Q: The target is a PucR family transcriptional regulator from Clostridioides difficile: LDSKADFDFRLQLCSDLLPHIIKDNAENKFLNLFDLIRYKTLDLINEDNILNKLIDFNKIKSIDEELLYTGIKFINNDLNITKTSTSMFLHRNTLVYRLEKINEILGFDLKNFENAMIFYLSVKSYFLYKKI

The starting binder is a nanobody, numbered sequentially along its chain: EVQLQASGGGLVQAGGSLRLSCAASGSIFNRYVVAWYRQSPGKERELVAKSWNQLTDYADSVKGRFTISNDAAKNTVDLQMNSLKPEDTAVYYCNAVRPSFVRPGSDGYNVWGQGTQVTVSS

Modelled complex:
């Protein structure tokens, strides 16, 4: 298969997303290819009939939004307790308590990457819905 | 692309019930946040109910009395309104928004139906 066709496809994809990248480039944030992949992946998951039904969004809704935000910050800080507590200006014990409450409600451990991935997808989709 | 058409408004006595229906020209469940808004004279348009997937949310003033539902076979978004009060008098609008991380905000696909008048008499 010709590599020119692969290049043209990638170029067209970037063109389709470029106006939204500029609009999302808030204050000192530079979006890279991984950010584009992540955003497009989240959109595809939101549009999928099966995945949307498999995620228990009512359970997500039952969790306090501050706890959901804490879980997202934990993931954004590499599943690292110290880095997260510093970033959020929380005592370490407070952060650990919040993560344990999330784990208790959801029945899985956010320190596990595969669980954190599902949490991330579910909660980002829920927050997008709330914003509308 | 998607077009919405609302129906079912009318005059009803307090305590009565009314069902609004919003027909869509294309598939809206799963991909769209669907909603009903209302606007009383002199007030800003306010959210009444919204739904996406399994999720529903209601304004506090209608909780327990109104139910939003999707009918996939008919491709409609319905609002069942029970125990109606004079304060529910308003023009009701249906709305569909395609949520997107790539296109944040309302610059994505955002579609409104025509309003339908609901009047609740004492």
């Amino acid at each position: 298969l010709d590599s020119k066709a692969d290049f043209d496809f990638r170029l067209q994809l970037c063109s389709d997303l470029l106006p939204h990248i500029i609009k999302d480039n808030a204050e000192n944030k530079f979006l890279n290819l991984f950010d584009l992949i992540r955003y497009k992946t989240l959109d595809l998951i939101n549009e999928d009939n099966i995945l949307n039904k498999l995620i228990d969004f009512n359970k997500i809704k039952s969790i306090d939004e501050e706890l959901l935000y804490t879980g997202i910050k934990f993931i954004n800080n590499d599943l690292n307790i110290t880095k997260t507590s510093t970033s959020m200006f929380l005592h370490r014990n407070t952060l650990v308590y919040r993560l344990e409450k999330i784990n208790e409600i959801l029945g899985f451990d956010l320190k596990n990457f595969e669980n954190a991935m599902i949490f991330y997808l579910s909660v980002k989709s829920y927050f997008l819905y709330k914003k509308i | 692309e998607v077009q919405l058409q609302a129906s079912g408004g009318g005059l009803v006595q307090a305590g009565g019930s009314l069902r609004l229906s919003c027909a869509a020209s294309g598939s809206i469940f799963n991909r769209y946040v669907v909603a009903w808004y209302r606007q009383s004279p002199g007030k800003e348009r306010e959210l009444v109910a919204k739904s996406w997937n399994q999720l529903t949310d209601y304004a506090d003033s209608v909780k327990g009395r109104f139910t939003i539902s999707n009918d996939a076979a008919k491709n409609t978004v319905d609002l069942q309104m029970n125990s109606l009060k004079p304060e529910d008098t308003a023009v009701y609008y249906c709305n569909a928004v395609r949520p997107s991380f790539v296109r944040p905000g309302s610059d994505g696909y955002n579609v409104w139906g025509q309003g339908t008048q609901v009047t609740v008499s004492s």

How does it sit?

A: All structures and binding effects here are computed, not measured. The nanobody grips a mostly helical surface. In CDR2, W52 and L55 lie against target F57 and Y129, while binder D57 forms a salt bridge with target K61 and a hydrogen bond with target Y129. In CDR3, F101 and V102 rest against target Y39, their backbones hydrogen-bonding to target D43.

Q: Would P99→M tighten or loosen the grip?

A: Loosen it greatly, by prediction. Proline nestles against target L128 and I132, whereas the methionine variant cannot be placed reliably. Proline's rigidity may support this version of the loop.

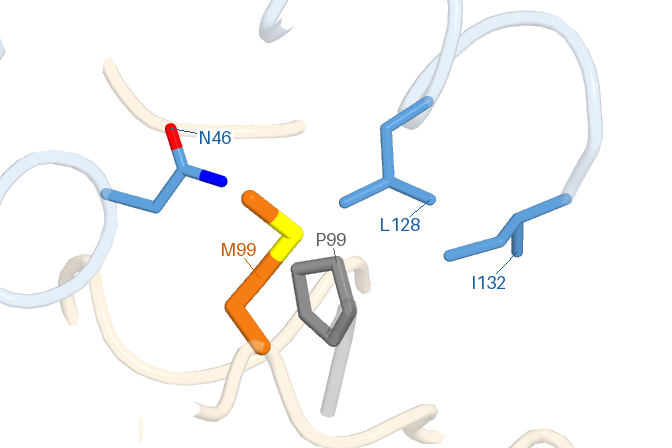
P99→M overlaid on the earlier pose near target N46, L128 and I132, with the old side chain gray, the new orange and target residues blue. These views use one predicted model apiece and draw its polar contacts as dashes; a bond that most other predictions lack is treated as absent in the text.

Q: How does L55→F + D57→A bind compared with the working design?

A: Far more weakly, as modelled. Leucine fits among target F57, N58, K61, Y126 and Y129, and aspartate pairs with that lysine. The variant finds no dependable placement. Crowding or lost charge could be responsible; this round cannot separate them.

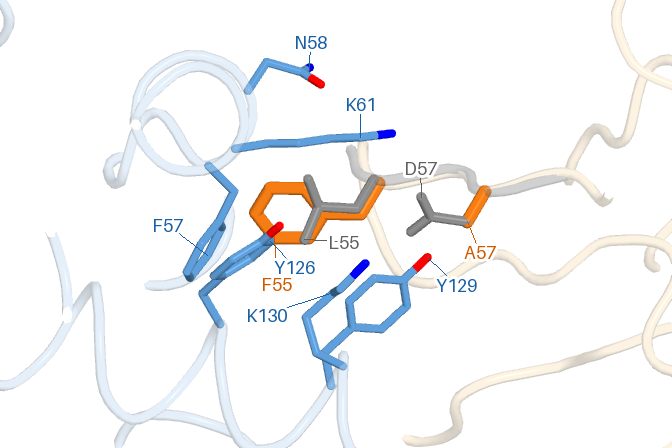
L55→F + D57→A overlaid on the earlier pose near target F57, K61, Y126 and Y129.

Q: Tell me plainly whether P104→R helps or harms binding.

A: Neither, really, the prediction says. Proline's contact with target D24 gives way to arginine grazing target H20, apparently an even trade. The working design stays.

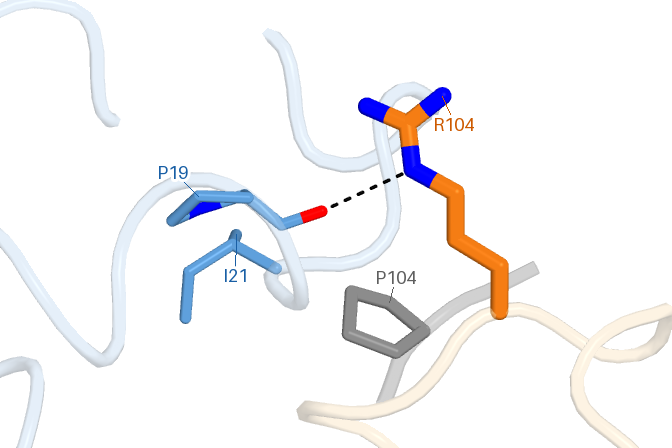
P104→R near target P19 and I21, with the old binder overlaid on the new pose.

Q: Is D107→N likely to gain or lose affinity?

A: Neither; predicted affinity holds. The salt bridge to target K23 disappears and asparagine finds no lasting partner, so that bridge seems to contribute little. Aspartate stays.

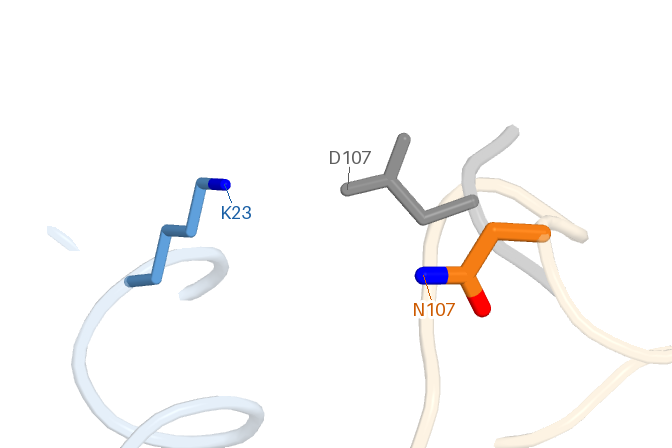
D107→N beside target K23.

Q: True or false: R103→F binds less well than the working design.

A: False; it is expected to bind about as well. Arginine touches target H20, and phenylalanine also reaches target L17, without evident benefit. It is not adopted.

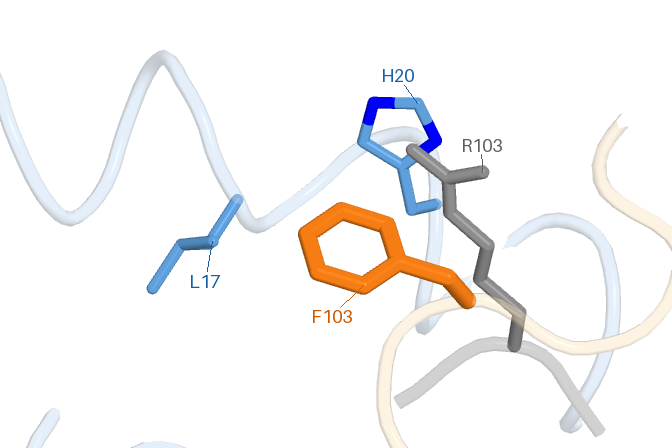
R103→F beside target L17 and H20.

Q: Would R31→T + D57→E tighten or loosen the grip?

A: Loosen it sharply, in the prediction. Arginine only brushes target E47, while aspartate bonds to target K61 and Y129. The variant has no trustworthy placement. Glutamate keeps the charge but may be too long, though neither replacement is isolated.

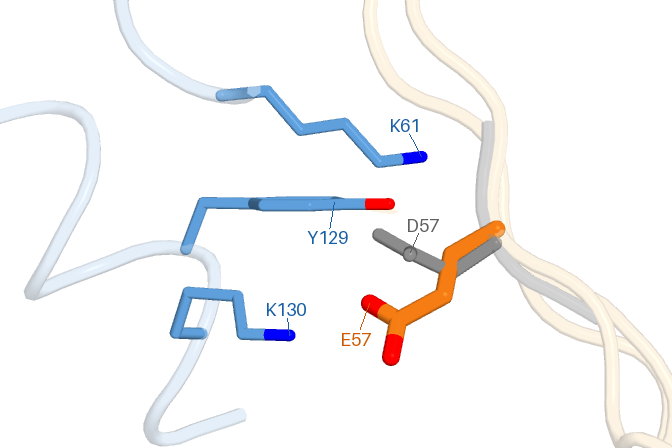
D57→E overlaid on the earlier pose near target K61, Y129 and K130.

Q: Describe how V102→I + G105→P binds compared with the working design.

A: More tightly, as computed, and both enter the working design. Isoleucine keeps valine's contacts with target Y39, K40 and D43, and touches target H20 instead of L17. Position 105 has no steady contact before or after.

A few contacts elsewhere fade, but the backbones of binder P99, F101 and R103 gain hydrogen bonds to target N46, I22 and H20, respectively. A larger hydrophobe and a stiffening proline may together settle the loop.

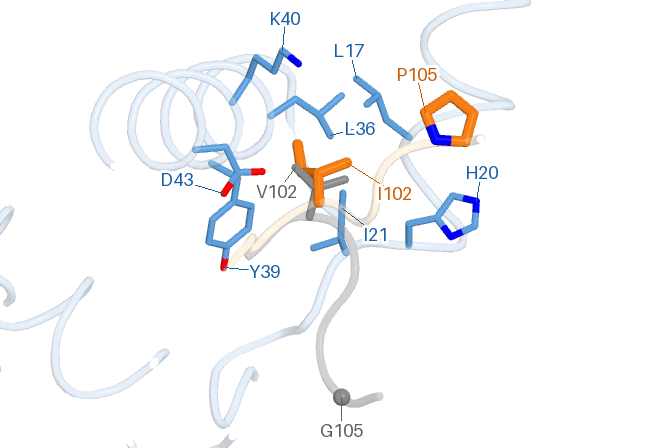
V102→I + G105→P with target L17, H20, Y39, K40 and D43.

Q: Does Q54→G + P104→R help or harm binding?

A: It helps, by prediction, and both carry forward. Glutamine only skims target N52, K53 and N58; glycine's backbone hydrogen-bonds to that N58, perhaps because glycine allows a turn that other residues resist. Arginine lies against target L17 and H20, where proline has no stable contact. P104→R alone is neutral in the starting design, but the loop has since changed, so the credit cannot be divided.

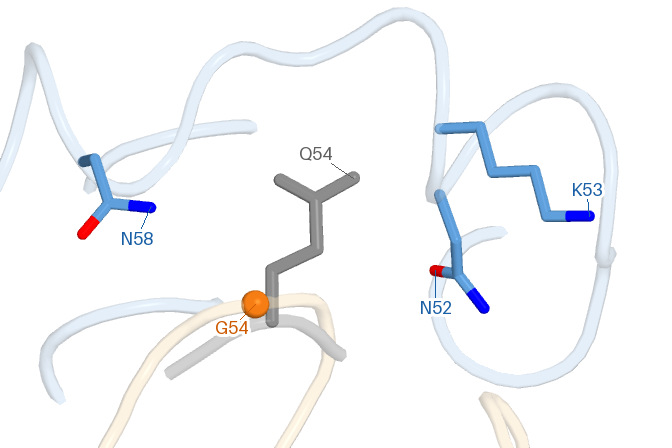
Q54→G beside target N52, K53 and N58.

Q: Assess whether N30→K + T56→I gains or loses affinity.

A: It is predicted to lose a great deal, and is dropped. Both positions keep their backbone hydrogen bonds, to target N52 and K61 respectively. Binder P99 loses target N46 and binder R104 loses target L17, but these shifts hardly explain so large a fall.

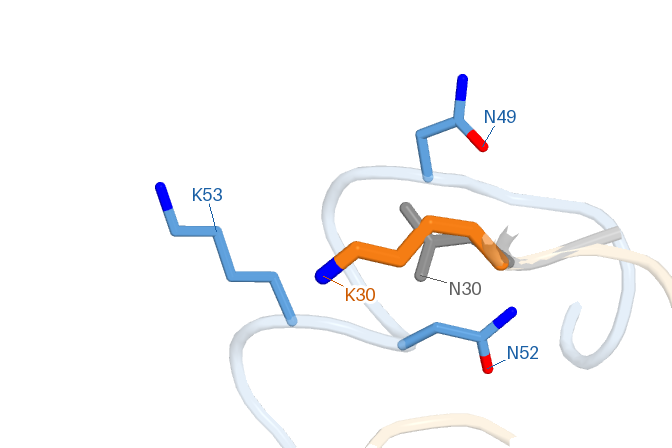
N30→K beside target N49, N52 and K53.

Q: True or false: R31→N + R98→Y binds less well than the working design.

A: True; modelled binding is far weaker, so both arginines stay. Binder R31 only grazes the target, but binder R98 forms a salt bridge with target E47, which tyrosine cannot reproduce. The variant cannot be positioned with confidence. The bridge is a plausible cause, though R31 may matter too.

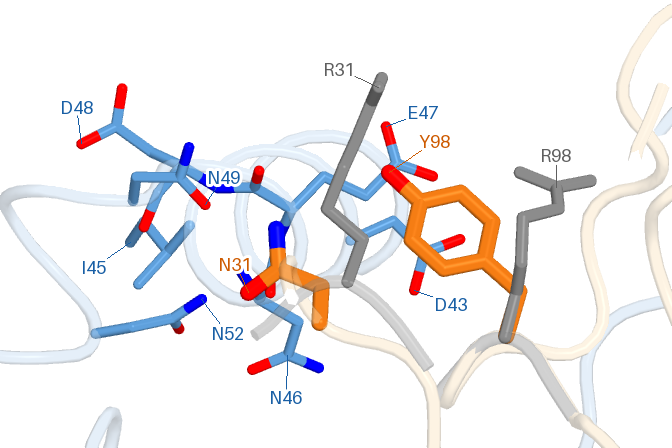
R31→N + R98→Y overlaid on the earlier pose near target N46, E47 and N49.

Q: Would R103→F + R104→S tighten or loosen the grip?

A: Loosen it, as predicted, so neither is kept. Binder R103 touches target I22 and I132 and shares a backbone hydrogen bond with target H20. Phenylalanine instead leans on target L17 and H20, which position 104 leaves as serine bonds to target D24. Binder P99 also loses its bond to target N46, suggesting a less favorable loop arrangement.

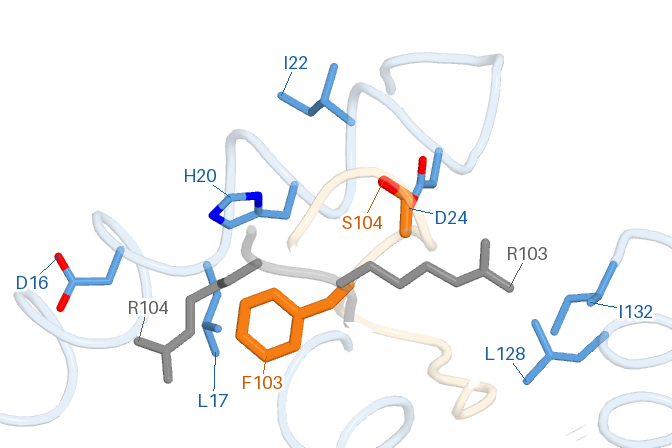
R103→F + R104→S with target L17, H20, I22, D24 and I132.

Q: How does L55→M compare with the working design?

A: It is computed to bind more weakly, so leucine stays. Methionine still meets target F57, K61, Y126 and Y129 but loses target N58. Branched leucine probably fills this aromatic-lined site better than a flexible, unbranched chain.

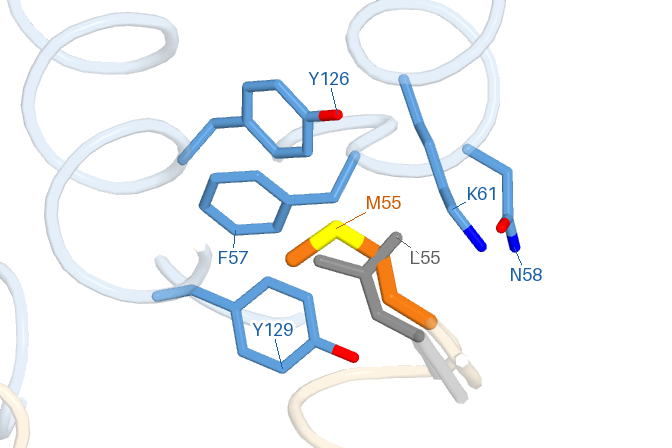
L55→M among target F57, N58, K61, Y126 and Y129.

Q: Tell me plainly whether P99→M helps or harms the current working design.

A: It helps predicted binding and is kept. Proline touches target L128 and makes a backbone hydrogen bond to target N46. Methionine gives up that bond but reaches across target S125, L128 and Y129, adding nonpolar contact along the helix.

The same replacement fares very badly in the first round. Perhaps the replacements adopted since then support the loop, making this proline dispensable.

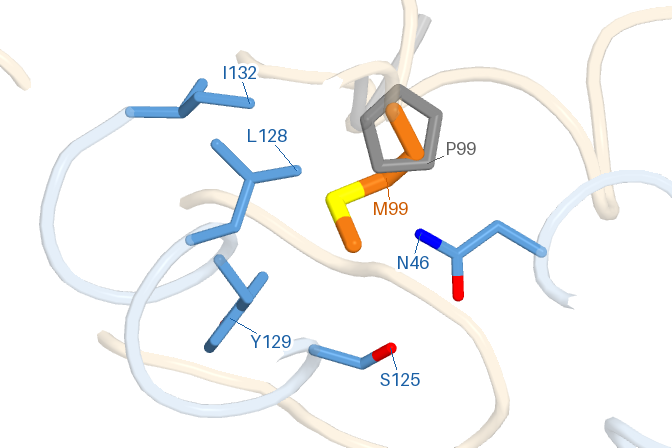
P99→M with target N46, S125, L128, Y129 and I132.

Q: Is D57→A alone likely to gain or lose affinity?

A: It is expected to lose heavily, so aspartate stays. Alanine can make neither the salt bridge to target K61 nor the hydrogen bond to target Y129, and no convincing arrangement emerges. This single replacement points to binder D57 as an anchor.

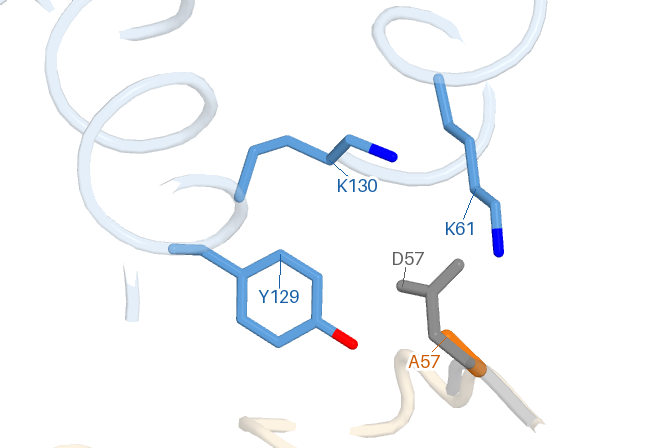
D57→A overlaid on the earlier pose near target K61, Y129 and K130.

Q: True or false: R103→K binds less well than the working design.

A: False; predicted binding is about equal, and arginine stays. Lysine loses target I132 but keeps target I22 and the backbone bond to target H20, which may be what counts in this loop.

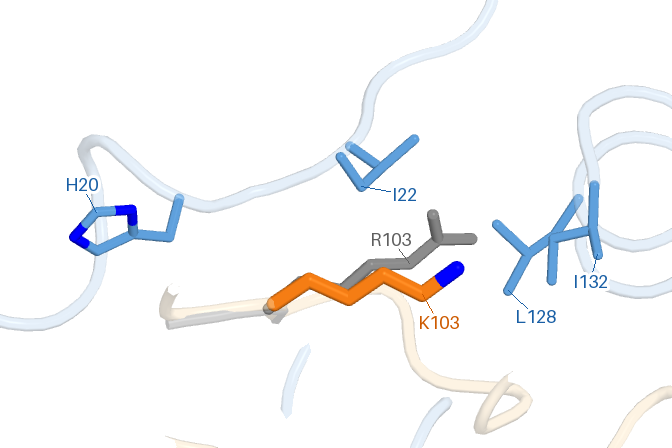
R103→K with target H20, I22, L128 and I132.

Q: Which design comes out best overall?

A: The one carrying Q54→G + P99→M + V102→I + P104→R + G105→P, predicted to bind far better than the start, with a confidently modelled interface: EVQLQASGGGLVQAGGSLRLSCAASGSIFNRYVVAWYRQSPGKERELVAKSWNGLTDYADSVKGRFTISNDAAKNTVDLQMNSLKPEDTAVYYCNAVRMSFIRRPSDGYNVWGQGTQVTVSS

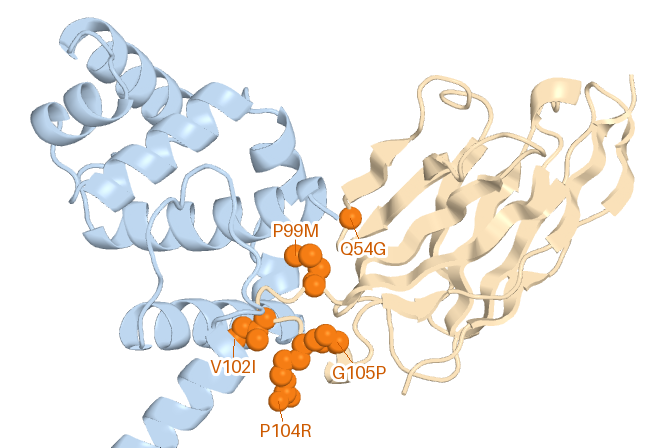
The final complex, with the target pale blue, the binder pale orange and side chains that differ from the start as orange spheres.

Q: What does this target want from a binder?

A: In CDR2, the predictions favor aspartate at 57 for target K61 and Y129, and leucine at 55 against the target's aromatic patch. Binder W52 and F101 also supply aromatic contact, though neither is varied.

In CDR3, they favor isoleucine at 102 against target Y39, together with proline at 105, and backbone bonds to target H20, I22 and D43. Glycine at 54 and arginine at 104 are favored as a pair. With those in place, methionine suits 99, against target L128 and Y129. Position 103 accepts arginine or lysine, and the charge at 107 looks dispensable in the starting design.

The predictions argue against alanine at 57, methionine at 55, and methionine at 99 in the original loop. They also disfavor the paired replacements at 30 and 56 and at 103 and 104, and those that remove binder R31 along with D57 or R98.